# Engineering a Minibinder Against AcpXL

The target was the acyl carrier protein AcpXL from Pseudomonas.

Target sequence: MSASVTEICIESEVIKLLSGYFSTIQRKISRHSRLVEDLNLDSVDVVEIIMIVDEAFNVELPSHEVEAWRSVVDIIHSVEAARGA

Starting binder sequence: MSKKEAKKLANEIIELLEEMIEDIKNYEFDENDENAEAKVFEYILKNLKKVFKKKRKLRKEGLLEKSKEREIERLKKEYLREARELFKKINQ

Predicted structure:
Amino acid sequence: MSASVTEICIESEVIKLLSGYFSTIQRKISRHSRLVEDLNLDSVDVVEIIMIVDEAFNVELPSHEVEAWRSVVDIIHSVEAARGA
Amino acid sequence: MSKKEAKKLANEIIELLEEMIEDIKNYEFDENDENAEAKVFEYILKNLKKVFKKKRKLRKEGLLEKSKEREIERLKKEYLREARELFKKINQ
């Protein structure tokens, strides 16, 4: 399925937020970037990203869902689900 | 909500953060527990979400004073510094 206009907007905002958080990383962040393997996130990084995303999108992401995050696309899907709920 | 209720809620957020900082400094974990890191992650996230819920209520009303917002941000940064120290201890 092609990405909808709404999904594209969420994806670009998530990537923008992550790029700001990782301002020192030379590599481009994409929806396929892996949180640990490509971005080298530690546990506090993940907590901070959850807080940034919750605030930016006015959502409250459930902890069991964020524990399953492996790549940027998982974050995007969590935001989409929270806005749809 | 009234301006008086908003000031009370902002002070409640500050008090909650101060309690959270003291609690995390005294956090005890079992060095042999393979799930200690996951338990600390859940603990930190649960507490920060309480802060977010209260802060969001204030933002919806547009009643958060700048001085209170600065103090809340300072305390949040202090809490996150303590969180990094705790994770360092677990991963030693």

All structures and binding outcomes described here were predicted by computer, not measured.

## Helix 1 and the hydrophobic contacts of helices 2 and 3

The E15K mutant was set against the starting design, which served as the current lead, and its predicted binding was about the same. Binder position 15 lay on helix 1, where neither glutamate nor lysine made a lasting contact with the target. The charge reversal was probably too far from the interface to matter, and it was not kept.

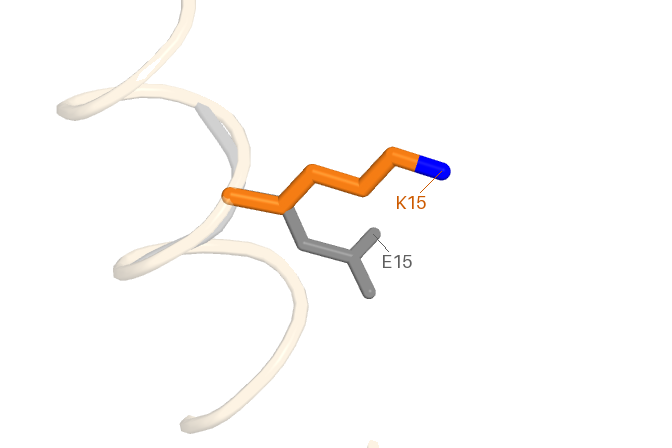
E15K is shown with the old binder laid onto the new pose, the old side chain gray and the new one orange; target residues, blue in close-ups, are too distant to appear here. Only one of the repeated predictions is pictured each time, with dashes for its possible hydrogen bonds; the text counts only contacts that most of the models share.

In the next mutant, F41S+K53N lowered predicted binding sharply. On helix 2, binder F41 had rested against target V46 and V47, whereas the small serine only grazed target S43 and V47. Binder N53 made a hydrogen bond to target E60 in place of the lysine's salt bridge, and binder L45 lost contact with target S63. Uncovering a hydrophobic patch and giving up a charge pair could both have been costly, so neither mutation alone could be blamed. Both were discarded.

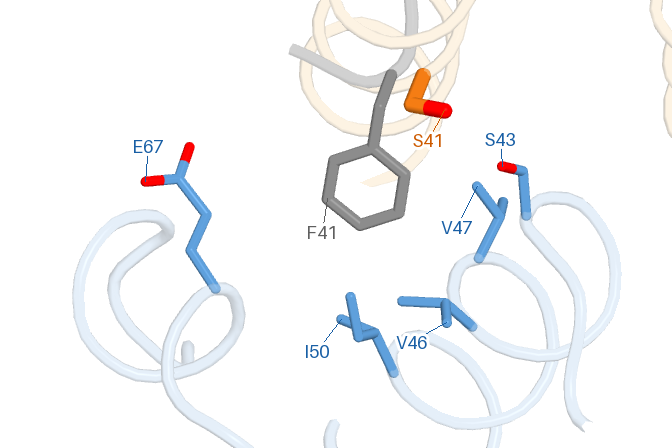
F41S is shown with target S43, V46, V47, I50 and E67.

Once L45K+K55A was made, the binder was expected to grip the target about as tightly as the current lead did. On helix 2, binder L45 had packed against target I50 and S63, while lysine merely brushed these and nearby residues. Binder position 55 had no stable contact before or after. Elsewhere, binder K49 traded its packing on target E60 and its hydrogen bond to the target L61 backbone for a salt bridge with E60. Binder R56 reached target E55, and binder E37 lost its hydrogen bond to target S43. Gains and losses may have cancelled, and the lead was unchanged.

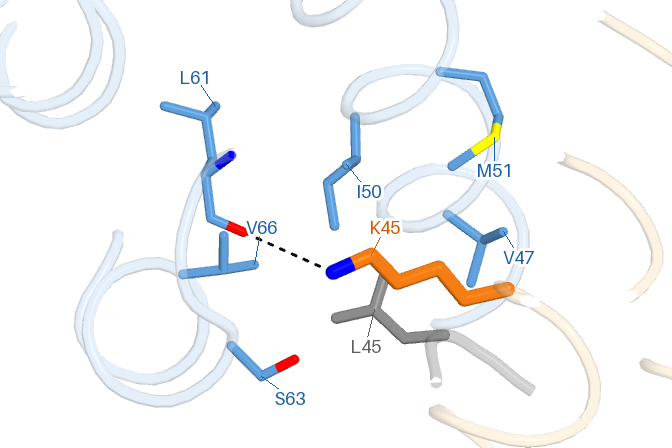
L45K is shown with target V47, I50, M51, L61, S63 and V66.

In comparison to the current lead, the binder carrying F41L+L48F showed a loss of predicted affinity. Leucine at binder position 41 made only glancing contact with the target valines that phenylalanine had covered. Further along helix 2, the new F48 retained leucine's contact with target M51 and added V47, but binder F52 lost its packing on M51. Moving the aromatic ring along the helix preserved the composition yet apparently spoiled the fit, and the pair was dropped.

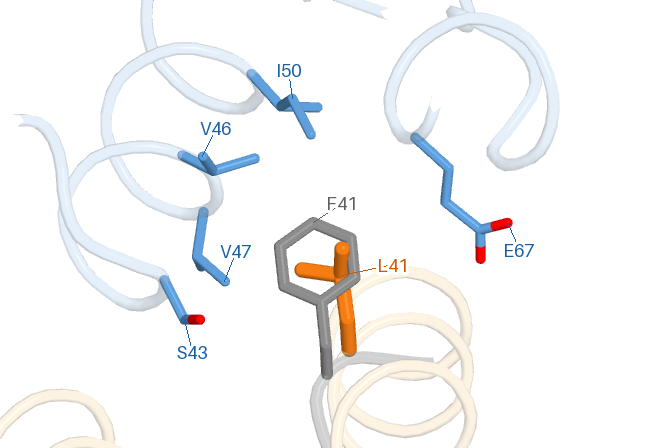
F41L is shown with target S43, V46, V47, I50 and E67.

For mutant F87I, computed affinity was similar to that of the current lead. On helix 3, binder F87 had covered target S43 and V44, while isoleucine scarcely reached V44. Binder F41 picked up contact with target S43, which may have compensated. The lead retained F87.

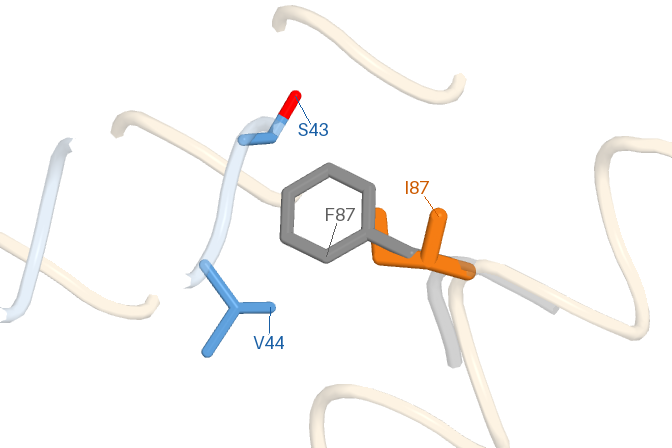
F87I is shown with target S43 and V44.

## The acidic residues around the hydrophobic patch

When K53R was set against the current lead, its predicted binding was superior. Arginine on binder helix 2 preserved the salt bridge to target E60 and also packed against that residue. Binder F52 and R56 gained packing and a salt bridge, respectively, with the same glutamate, although binder K49 stopped packing on it. Arginine's longer reach and flat, charged tip may have helped this particular set of neighbors gather around E60. The K53R mutant became the current lead.

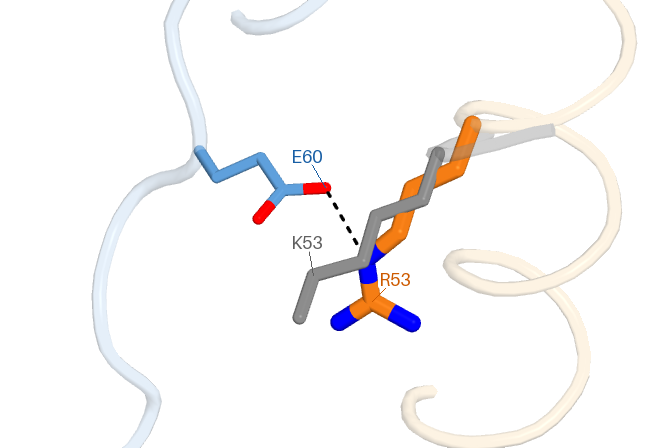
K53R is shown with target E60.

In this background, E42D kept predicted binding steady. On helix 2, binder E42 had formed a hydrogen bond to target S63 while lying near the like charge of target E67. The shorter aspartate lost the bond and remained close to E67. The bond therefore seemed to be worth little, and the mutation was not adopted.

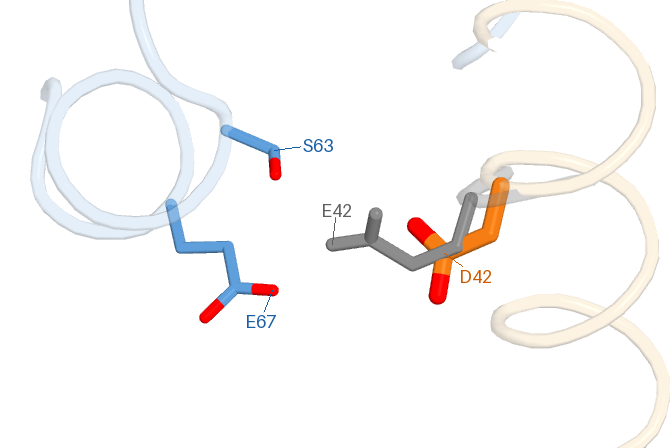
E42D is shown with target S63 and E67.

With L48Y+R84Y in place, the binder was predicted to hold the target more loosely than the current lead did. On helix 3, binder R84 had formed salt bridges with target D42, D45 and E48 and packed on V44; tyrosine preserved only the packing. Binder Y48 stayed against target M51 and added hydrogen bonds to its backbone and to target E55. Among other shifts, binder F52 left target M51 and gained V59, and binder R53 stopped packing on target E60. Removing a positive charge from an acidic cluster was a plausible cause, though the mutations were not tested separately. Neither was kept.

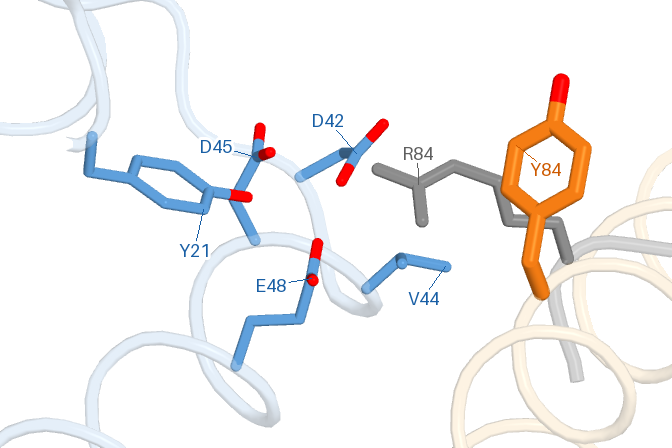
R84Y is shown with target Y21, D42, V44, D45 and E48.

Relative to the current lead, the binder carrying L80H showed a loss of modelled affinity. On helix 3, binder L80 had packed against target V44 and E48. Histidine still packed on E48 and added a hydrogen bond to it, but left V44. Contacts shifted elsewhere too: binder K76 gained a salt bridge to target E55, while binder F52 and R56 lost their hold on target E60. The new polar contacts apparently did not repay the lost packing, and L80 stayed.

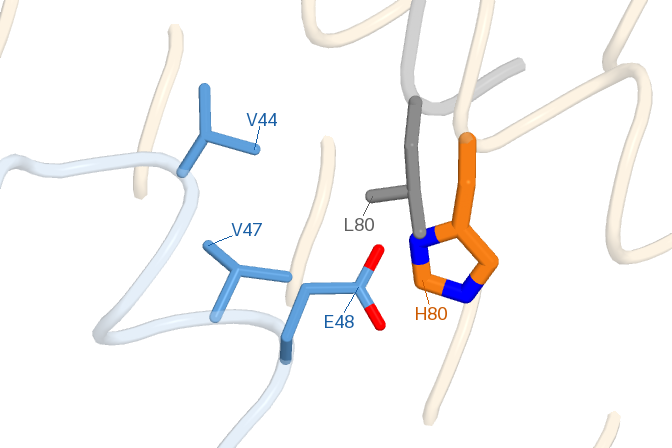
L80H is shown with target V44, V47 and E48.

For mutant K49R+F52A, predicted affinity was higher than that of the current lead. On helix 2, binder R49 preserved the lysine's packing on target M51, its salt bridge to D54 and its hydrogen bond to the L61 backbone, and it added packing on E60. Binder F52 had lain against target M51, D54, E55 and E60, whereas alanine only skimmed M51. Binder F41 also gained target I50, although binder R53, K55 and R56 gave up some contacts. Removing a bulky ring from largely acidic surroundings may have let the arginine settle, but the contribution of each mutation remained unknown. Both joined K53R in the new lead.

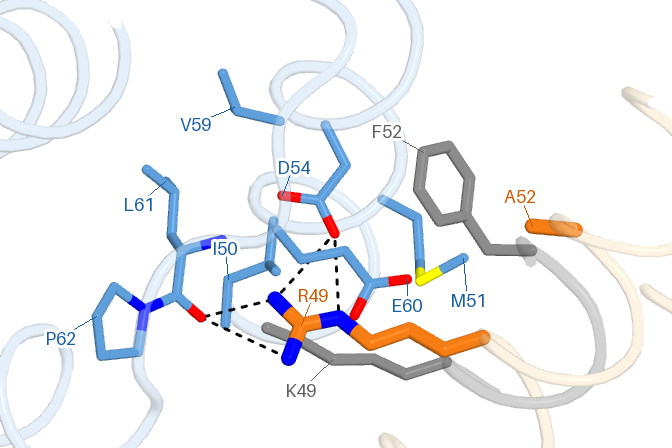
K49R+F52A is shown with target residues including I50, M51, D54, E60 and L61.

The R56N+L80R mutant was compared with this lead, and its computed binding was inferior. On helix 2, binder R56 had only brushed target E55 and N58, and asparagine made no lasting contact. Binder R80 packed on target E48 and formed a salt bridge with it, but lost leucine's contact with target V44. The parallel with L80H suggested that covering this valine mattered more than bonding to the glutamate, although R56N could have contributed. The pair was rejected.

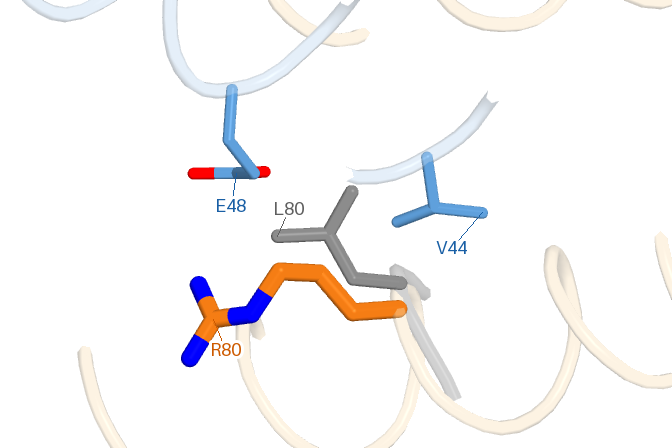
L80R is shown with target V44 and E48.

## The ends of helix 2 and the neighboring loop

Here R56K+R59Y left predicted binding about level. Binder K56 formed a hydrogen bond to target N58, while tyrosine at binder position 59 lost arginine's salt bridge to target E55 and found no stable partner. Either the changes balanced or neither contact mattered much. The lead was unchanged.

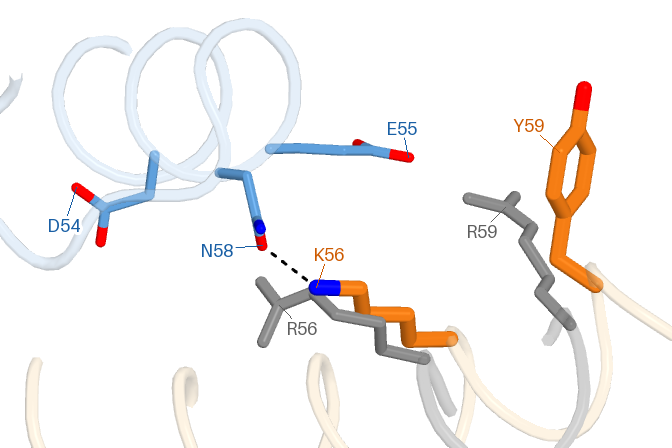
R56K+R59Y is shown with target D54, E55 and N58.

Once E37T was made, the binder was expected to hold the target about as firmly as the current lead did. Binder E37, early in helix 2, had formed a hydrogen bond to target S43, which the shorter threonine did not maintain. Such a bond competes with water and may have contributed little. The mutation was not carried forward.

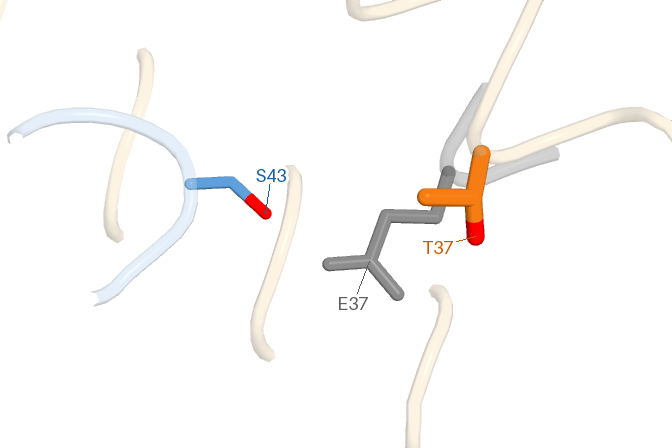
E37T is shown with target S43.

In comparison to the current lead, the binder carrying R59L showed essentially no change in predicted affinity. Leucine removed the salt bridge to target E55 and supplied no contact in its place. This single mutation indicated that the bridge was dispensable, but it offered no gain and was not kept.

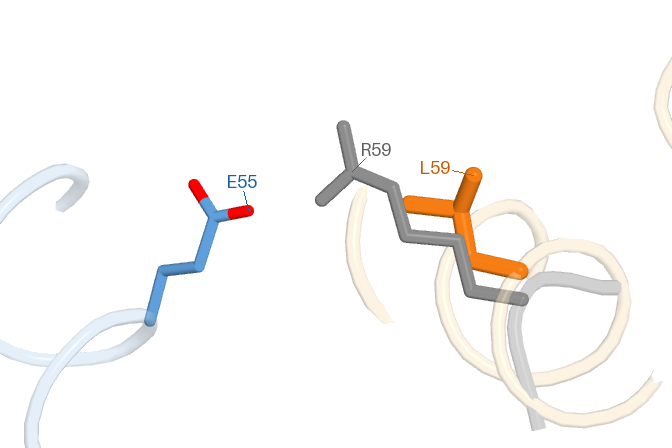
R59L is shown with target E55.

For mutant R53K+R59I, modelled affinity was similar to that of the current lead. Neither new side chain engaged the target steadily, so the salt bridges from these positions to target E60 and E55 disappeared. Binder R49, however, gained a salt bridge to E60. This may explain why reversing the once helpful K53R had no clear cost: another arginine was now present to take over. The lead retained R53 and R59.

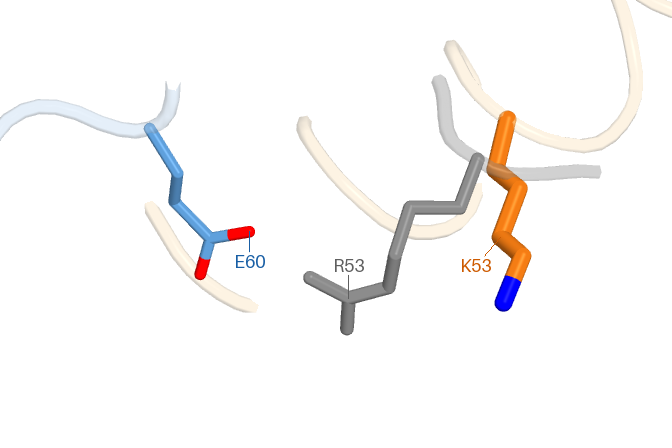
R53K is shown with target E60.

The mutation R56Q kept computed binding steady. Arginine had made only faint contact with target E55 and N58, and glutamine just grazed N58. Binder position 56 thus appeared tolerant, which supported L80R as the likelier cause of the loss in R56N+L80R. The lead stayed as it was.

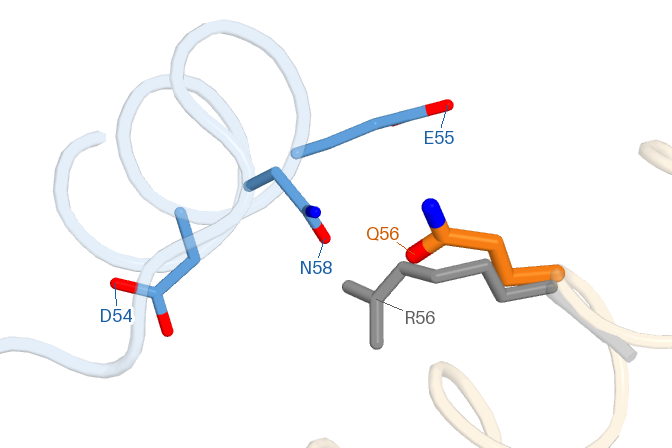
R56Q is shown with target D54, E55 and N58.

With N32D in place, the binder was predicted to grip the target about as tightly as the current lead did. Binder position 32 lay in a loop, and neither side chain made a persistent target contact. The added negative charge was probably too remote to affect binding, and it was not retained.

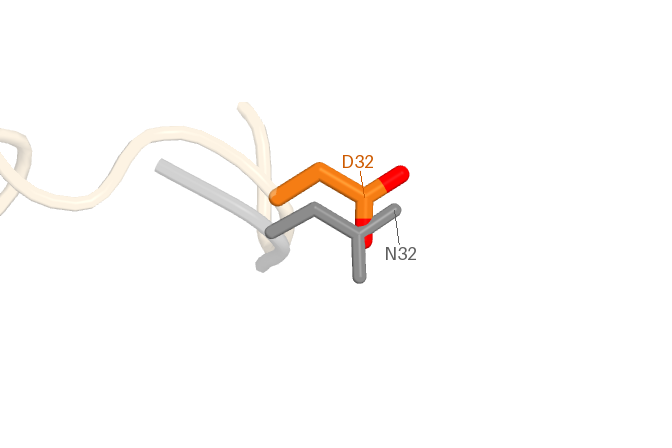
N32D is shown with no target residue close enough to be drawn.

## The interface as a whole

The best design carried K49R+F52A+K53R. It was predicted to bind far better than the starting design, and its interface was modelled with confidence.

Final binder sequence: MSKKEAKKLANEIIELLEEMIEDIKNYEFDENDENAEAKVFEYILKNLRKVARKKRKLRKEGLLEKSKEREIERLKKEYLREARELFKKINQ

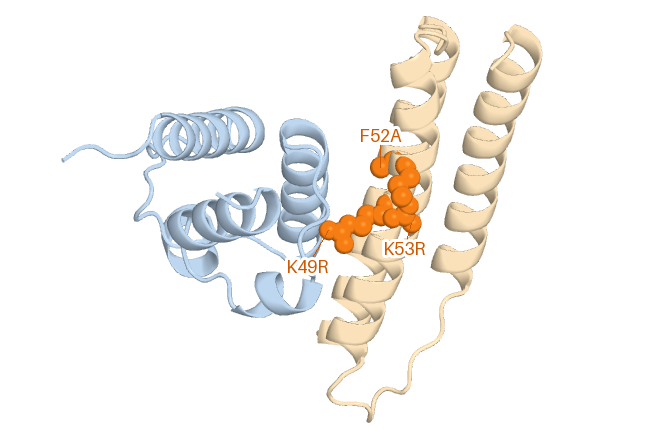
The final complex is shown with the target pale blue, the binder pale orange and the side chains that differ from the start as orange spheres.

The predictions favored nonpolar side chains over the target's hydrophobic patch. On binder helix 2, F41 covered target V46, V47, I50 and V66, while binder I44, L45 and L48 met target V47, I50 and M51, respectively. On helix 3, binder L80 and F87 covered target V44. Phenylalanine at 41 and leucine at 48 and 80 were the preferred choices, although the evidence for 41 and 48 came only from double mutants. Binder positions 45 and 87 tolerated the replacements tried.

Around that patch, the predictions favored arginine facing the target's acids: binder R49 at target D54 and E60, accompanied by a small residue at binder position 52; binder R53 at target E60, though it seemed less important after K49R+F52A; and binder R84 at target D42 and D45. Binder positions 15, 32, 37, 42, 56 and 59 appeared more permissive. The changes to avoid, by these predictions, were shrinking binder F41, putting an aromatic ring at 48, removing the charge at 84, and trading L80's packing on target V44 for a polar bond.